Biochemist: An aspartate on a helix of the bacterial UPF0311 protein HOC_18494 offers its charged side chain to our nanobody. Both chains are numbered sequentially, without antibody conventions.

The target is MQLVPLLTFRNELAAVQPIGDTPFGHRITYIIGEGRFEGERLRGRILPGGGDWMIKGANGLARLDVRKTFATDDDALIHVTYTGLYKFNDEVDARLAAGHDCEFGETLFLSQMQFETSHPEYAWLNETLAIGEGRETRTGVEYRVFAIDPLLQ

The starting nanobody is QVQLVESGGGSVQAGGSLRLSCAASGYTVSNYNNGWFRQAPGKEREGVAALVIANGNTYYADSVKGRFTVSLDNAKNTVYLQMNSLKPEDTALYYCAAAPVGYYNVFEESDYDYWGQGTQVTVSA

Structure prediction before any mutation:
Amino acid sequence: MQLVPLLTFRNELAAVQPIGDTPFGHRITYIIGEGRFEGERLRGRILPGGGDWMIKGANGLARLDVRKTFATDDDALIHVTYTGLYKFNDEVDARLAAGHDCEFGETLFLSQMQFETSHPEYAWLNETLAIGEGRETRTGVEYRVFAIDPLLQ
Amino acid sequence: QVQLVESGGGSVQAGGSLRLSCAASGYTVSNYNNGWFRQAPGKEREGVAALVIANGNTYYADSVKGRFTVSLDNAKNTVYLQMNSLKPEDTALYYCAAAPVGYYNVFEESDYDYWGQGTQVTVSA
């Protein structure tokens, strides 16, 4: 198998809901605002109202748990689901607090992504698994997303 | 109808402590980034402390690290600034402020949407 570029996306946060320390970990729910995605085969908007039901455990290691909707420029709707790992660290947090975006690879920020749509033009996404590499921006997140090509014969 | 009202200012001798309060109405303090700024006579307003909700972290200017602590109380919809080991250089008008979600430059006052009227802190030698 090999990784092939699928798309990049960037979205803003619309709200943060700090549930706090629970018996299961430190919970923060992020409400996803608007954004855009772009790749060779699809491009469009990220619709507001998605969420990340993030939970932080020991040593700054967090699990991401995200659902959102992509709307293509030709009006297809795509349900996007991903889980992942993020590592909080003091250097990244300080950079964000000083008003700078972070760069890819400055901390562990990886997700596994799945797609679902009924639109015939994008039905190939229903059979696509992808890996995303993320970075934090001042107002949200950016991902580079790579499809897994199984190299079937 | 968003309002921020500071209280708890006053006069104190060097080495003393004060706790400032910022009572918020029209928004929930745990849904915004919350910051404290100060303006000393003849100087520009500067950021001193901030609480960023996206990661739950607090940030401090170098001049106050280890002496000031920002916190919040959701039940009272109030943000606090605990100021210990006060110095004459801490004499200023102190403001609380609130900003939209996300990671902003926490000490950039143009990134904050809502401001209080300020409370005076005077530290005598």

Structural biologist: That is the target's Asp93, which the binder's CDR2 loop meets through hydrogen bonds. Every structure and change in binding here is predicted, not measured. The best design so far serves as each variant's parent.

Biochemist: Is Asn31Thr with Asn105Pro favourable or unfavourable for binding?

Structural biologist: Predicted to be unfavourable. In CDR1, Asn31 only grazes the target's Val16 and Pro18; in CDR3, Asn105 rests against its Ala98 and Gly99. Proline might strain CDR3, but the variant has no reliable placement to show that.

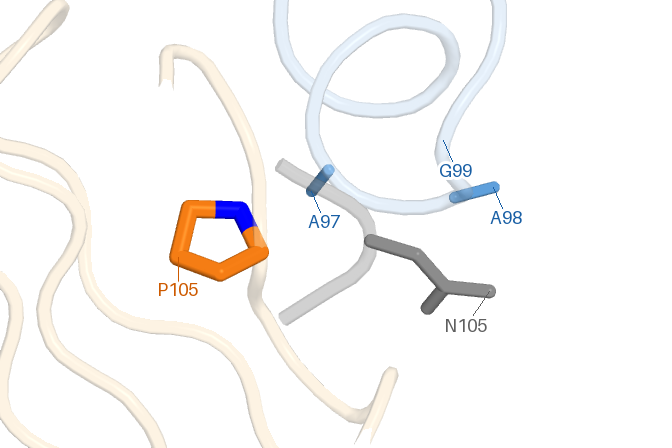
Asn105Pro overlaid on the parent's pose near the target's Ala98 and Gly99, with the old side chain gray, the new orange and target residues blue. These views use one predicted model apiece and draw its polar contacts as dashes; the text goes by what most predictions agree on, which may be fewer bonds.

Biochemist: Would Ala54Leu, Asn57Pro and Tyr103Leu hurt the binder's grip?

Structural biologist: Yes, binding is expected to weaken, and the pose is uncertain. The parent's Ala54 backbone hydrogen-bonds to the target's Tyr30, and its Asn57 to Asp93, a bond proline cannot donate. Its Tyr103, in CDR3, lies against the target's Leu96 and Arg138. Any of these substitutions could be responsible.

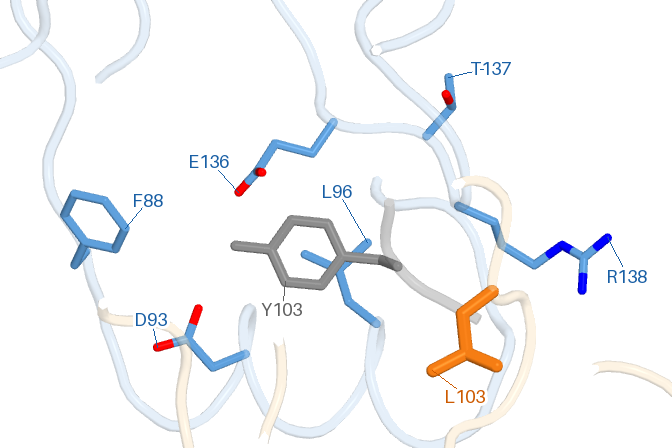
Tyr103Leu overlaid on the parent's pose near the target's Leu96 and Arg138.

Biochemist: Do Asn55Ser, Tyr103Arg and Val106Ile bring stronger binding?

Structural biologist: No, predicted binding weakens, with no dependable pose. The parent's Asn55 touches the target's Phe88 and hydrogen-bonds to Asp93, while its Val106 pairs backbones with the target's Ala97. Serine may fall short, or arginine may be repelled by the target's Arg138.

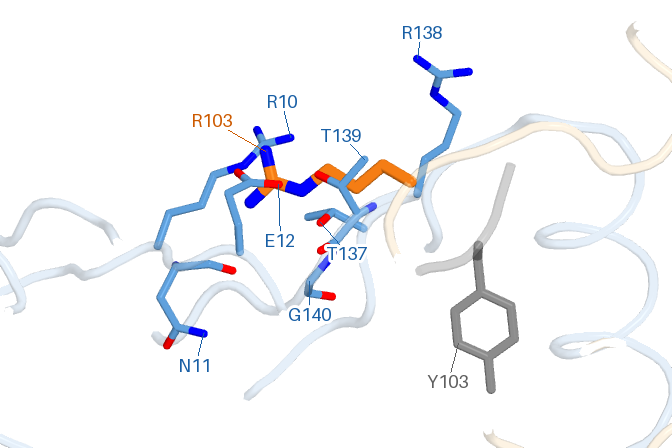
Tyr103Arg overlaid on the parent's pose near the target's Thr137, Arg138 and Thr139.

Biochemist: Does Tyr103Phe alone show enhanced affinity?

Structural biologist: No, computed affinity is diminished. The binder's tyrosine contacts the target's Leu96 and Arg138 and pairs backbones with the latter. Phenylalanine lacks only the hydroxyl, yet its placement is unclear, so that group may matter.

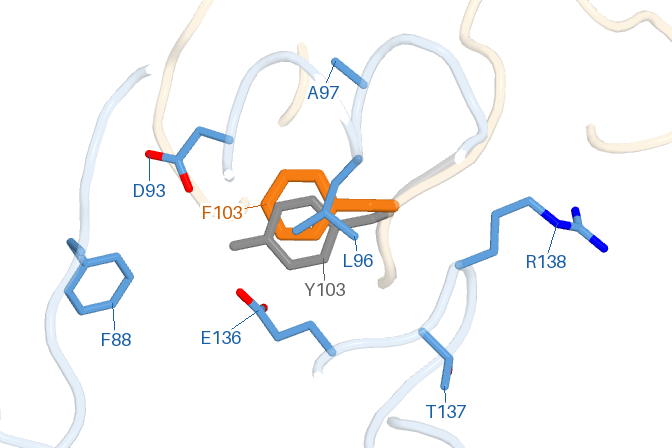
Tyr103Phe near the target's Leu96, Glu136 and Arg138.

Biochemist: Do Ile53Leu, Asn55Thr and Tyr103Val leave binding better or worse?

Structural biologist: Worse, in the prediction. The parent's Ile53 sits against the target's Val16. Leucine reshapes that side chain, threonine removes the amide facing Asp93, and valine removes the ring beside Leu96. Without a trustworthy pose, I can't apportion the loss.

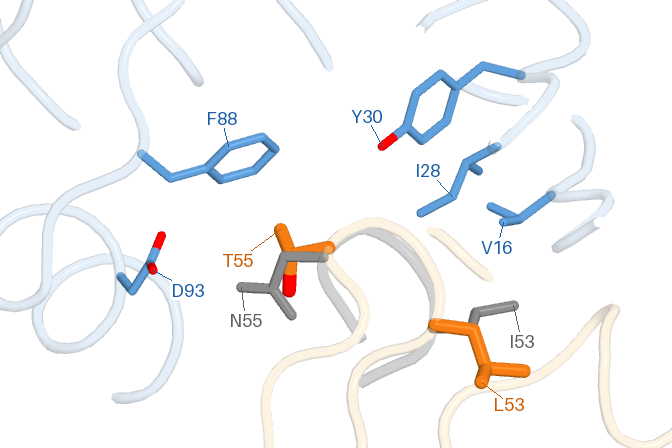
Asn55Thr and Ile53Leu near the target's Val16, Phe88 and Asp93.

Biochemist: Will Tyr59Leu let the binder engage more strongly?

Structural biologist: No, less strongly, by the model. The binder's Tyr59 lies along the target's helix at Asp93 and Ala97, hydrogen-bonding to the Asp93 backbone. Leucine has neither ring nor hydroxyl, plausibly why it yields no convincing complex.

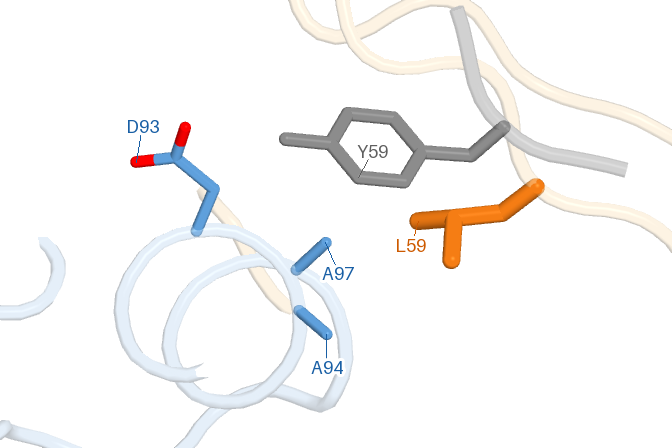
Tyr59Leu beside the target's Asp93, Ala94 and Ala97.

Biochemist: Are Asn31Leu, Tyr59Phe and Tyr103Ala favourable together?

Structural biologist: They are predicted to be unfavourable, and the docking is unresolved. The binder's position 31 is peripheral, so I suspect the missing hydroxyl at 59 or the missing ring at 103.

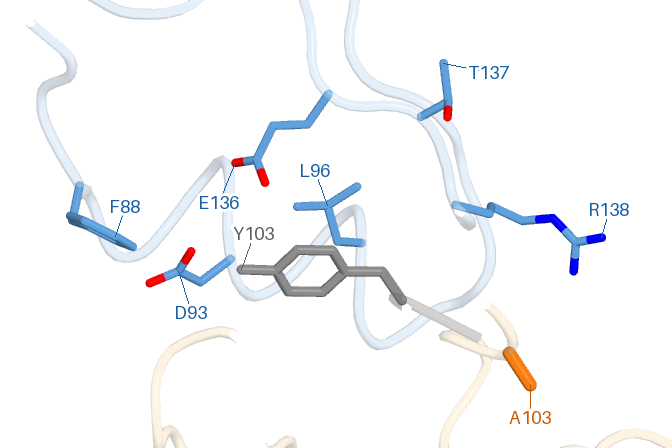
Tyr103Ala overlaid on the parent's pose near the target's Leu96 and Arg138.

Biochemist: Would Asn31Met with Ala54Lys hurt the grip?

Structural biologist: No, it is predicted to improve, making this the new parent. Lys54 keeps alanine's backbone bond to the target's Tyr30, and its long, positive side chain adds contact with Leu13, a salt bridge to Glu136 and a hydrogen bond to the Gly140 backbone. The binder's Met31 only brushes Val16, while its Ile53 gains contact with Pro18. Lysine is the likelier contributor, though it isn't tested alone.

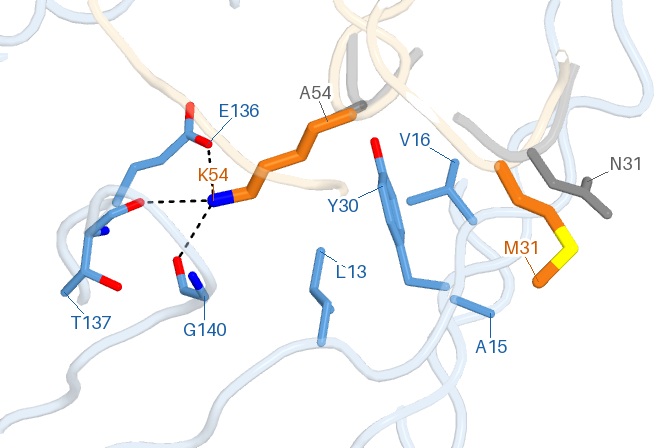
Ala54Lys and Asn31Met near the target's Leu13, Val16, Tyr30, Glu136 and Gly140.

Biochemist: Does Ile53Phe bring stronger binding?

Structural biologist: No, modelled binding weakens sharply. Isoleucine fits against the target's Val16 and Pro18, whereas phenylalanine gives no credible pose. The ring may be too bulky there.

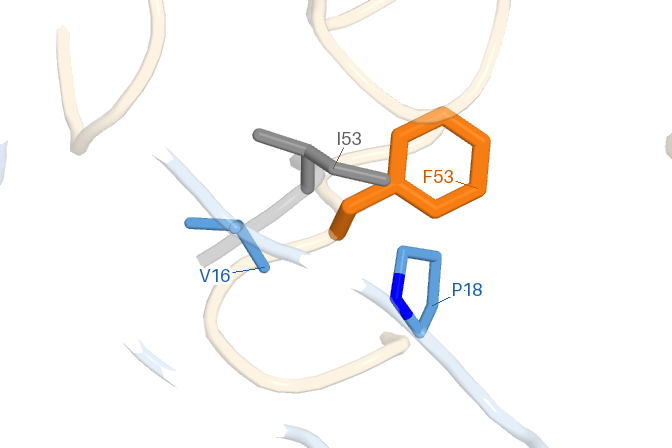
Ile53Phe beside the target's Val16 and Pro18.

Biochemist: Does Ile53Thr show enhanced affinity?

Structural biologist: Yes, predicted affinity is enhanced, and threonine carries forward. It keeps the target's Val16 but gives up Pro18, and the binder's Val101 now reaches the target's Ala14. A smaller branched side chain may let the loops settle more comfortably.

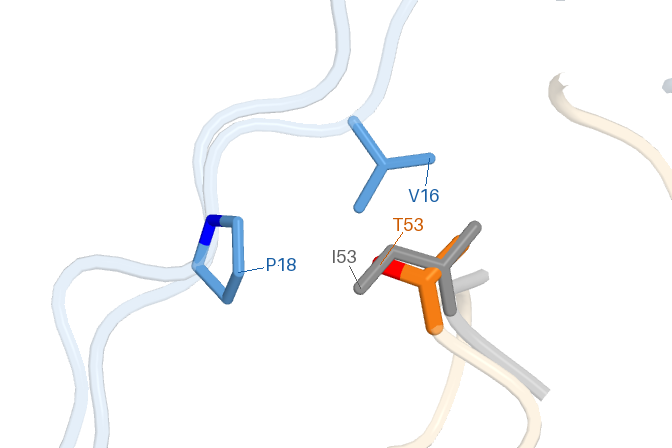
Ile53Thr beside the target's Val16 and Pro18.

Biochemist: Do Ser30Arg, Tyr59Arg and Val106Ser leave binding better or worse?

Structural biologist: Much worse, as computed, with no settled pose. The parent's Ser30 skims the target's Pro18, and its Tyr59 and Val106 both meet Ala97. Charged or polar replacements may suit that methyl group poorly, but no single cause is isolated.

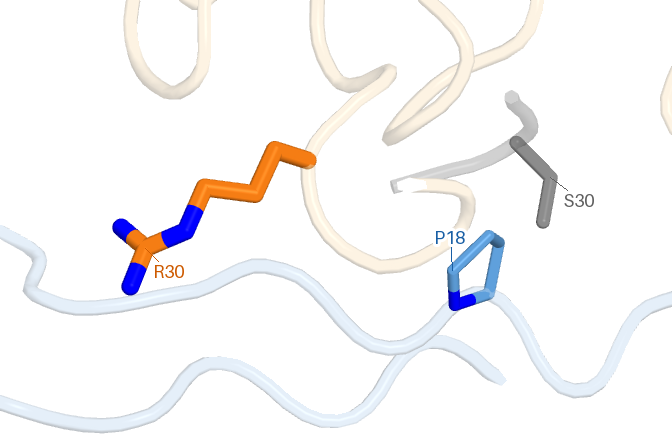
Ser30Arg overlaid on the parent's pose beside the target's Pro18.

Biochemist: Will Tyr32Arg, Ala99Gly and Val101Pro let it engage more strongly?

Structural biologist: Yes, more strongly in the prediction, so this becomes the parent. The binder's positions 32 and 99 make no persistent contact before or after. Pro101 trades valine's contacts with the target's Ala14 and Ala15 for Val16, perhaps also stiffening CDR3. The binder's Tyr103 shifts from Arg138 to Glu136, its Tyr59 gains Ala94, and its Lys54 regains the Gly140 bond, which comes and goes. Its Asn57 and Tyr59 lose their hydrogen bonds to Asp93, so those appear dispensable here. The credit belongs to the set.

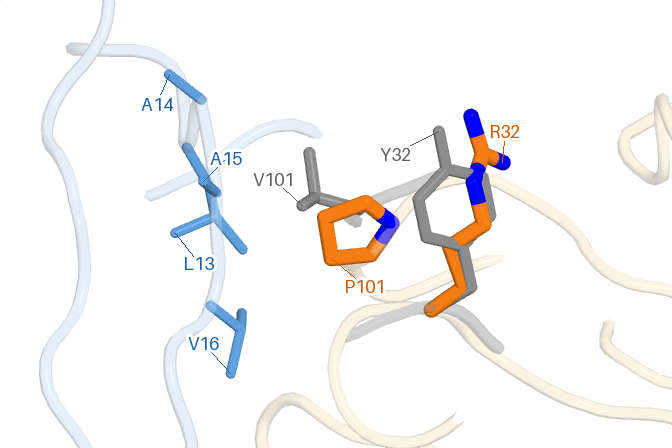
Val101Pro and Tyr32Arg with the target's Leu13, Ala14, Ala15 and Val16.

Biochemist: On this parent, is Tyr103Phe favourable or unfavourable?

Structural biologist: Unfavourable, the model says. Phenylalanine keeps the target's Leu96 but leaves Glu136 for Arg138, pairing backbones with it, and the binder's Asn55 hydrogen-bonds to Asp93. Those gains evidently don't compensate; the hydroxyl may suit the polar surroundings by Glu136.

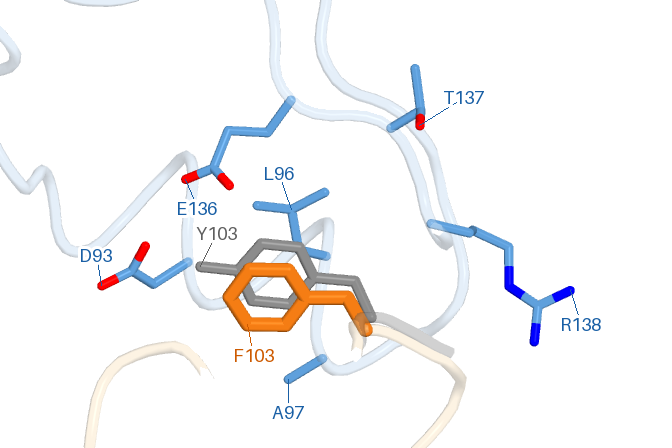
Tyr103Phe near the target's Leu96, Glu136 and Arg138.

Biochemist: Would Ser30Arg, Asn57Asp and Val106Leu hurt the grip?

Structural biologist: Yes, predicted binding weakens greatly, and the pose is in doubt. The parent's Asn57 lies lightly against the target's Asp90 and Asp93, which could repel an aspartate. Arginine might also crowd the target's Pro18, or leucine disturb the backbone bond to Ala97.

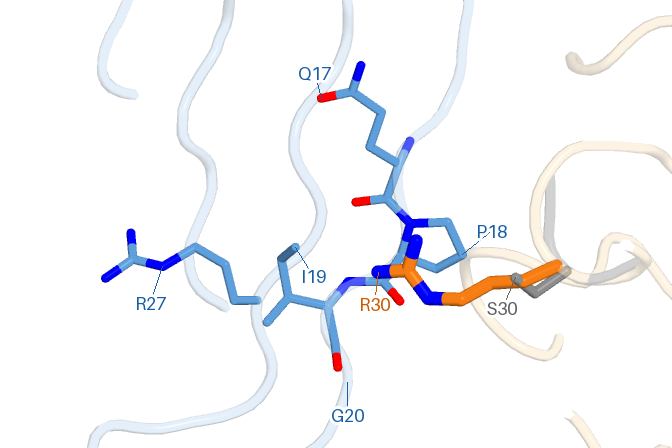
Ser30Arg overlaid on the parent's pose near the target's Gln17, Pro18 and Arg27.

Biochemist: Do Tyr59Phe and Asn105Tyr bring stronger binding?

Structural biologist: No, computed binding is far weaker. Phe59 keeps the target's Ala97 and swaps Ala94 for Asp93; Tyr105 adds the target's Gly99 to Ala98. The binder's Asn55 and Asn57 form hydrogen bonds to Asp93, while its Lys54 loses the one to Gly140. These contacts don't explain so large a drop.

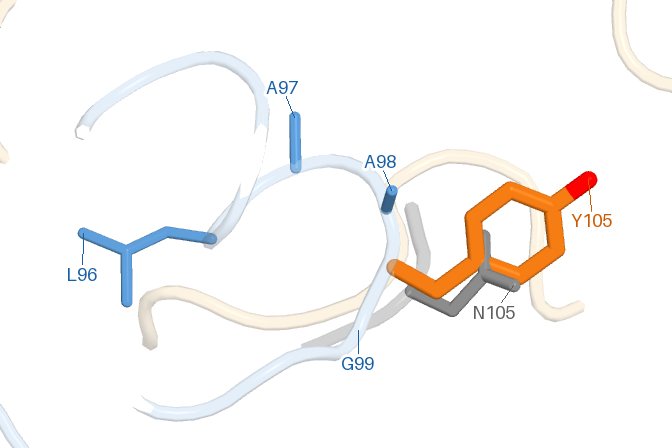
Asn105Tyr beside the target's Ala97, Ala98 and Gly99.

Biochemist: Which design comes out best, and what does this target want?

Structural biologist: The one combining Asn31Met, Tyr32Arg, Ile53Thr, Ala54Lys, Ala99Gly and Val101Pro. It is predicted to bind far better than the start, with a confidently modelled interface.

Its sequence is QVQLVESGGGSVQAGGSLRLSCAASGYTVSMRNNGWFRQAPGKEREGVAALVTKNGNTYYADSVKGRFTVSLDNAKNTVYLQMNSLKPEDTALYYCAAGPPGYYNVFEESDYDYWGQGTQVTVSA

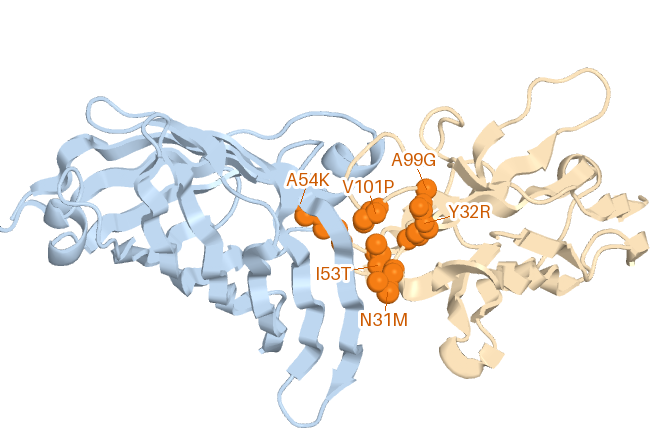
The final complex, with the target pale blue, the binder pale orange and side chains differing from the start as orange spheres.

Structural biologist: Against the target's strands, the predictions favour a long, positive side chain at binder position 54, reaching Glu136, and compact residues, Thr53 and Pro101, against Val16. Around the helix, they favour keeping the binder's tyrosines, 59 on Ala94 and Ala97 and 103 between Leu96 and Glu136. The binder's Asn55 against Phe88, Asn105 against Ala98 and Val106 backbone bond to Ala97 complete the interface.

They disfavour a bulky ring at binder position 53, leucine at 59 and loss of the hydroxyl at 103. Arginine at 30 and an acid at 57 are suspect, though only seen in combinations. Extra hydrogen bonds to the target's Asp93 are no guarantee of better predicted binding.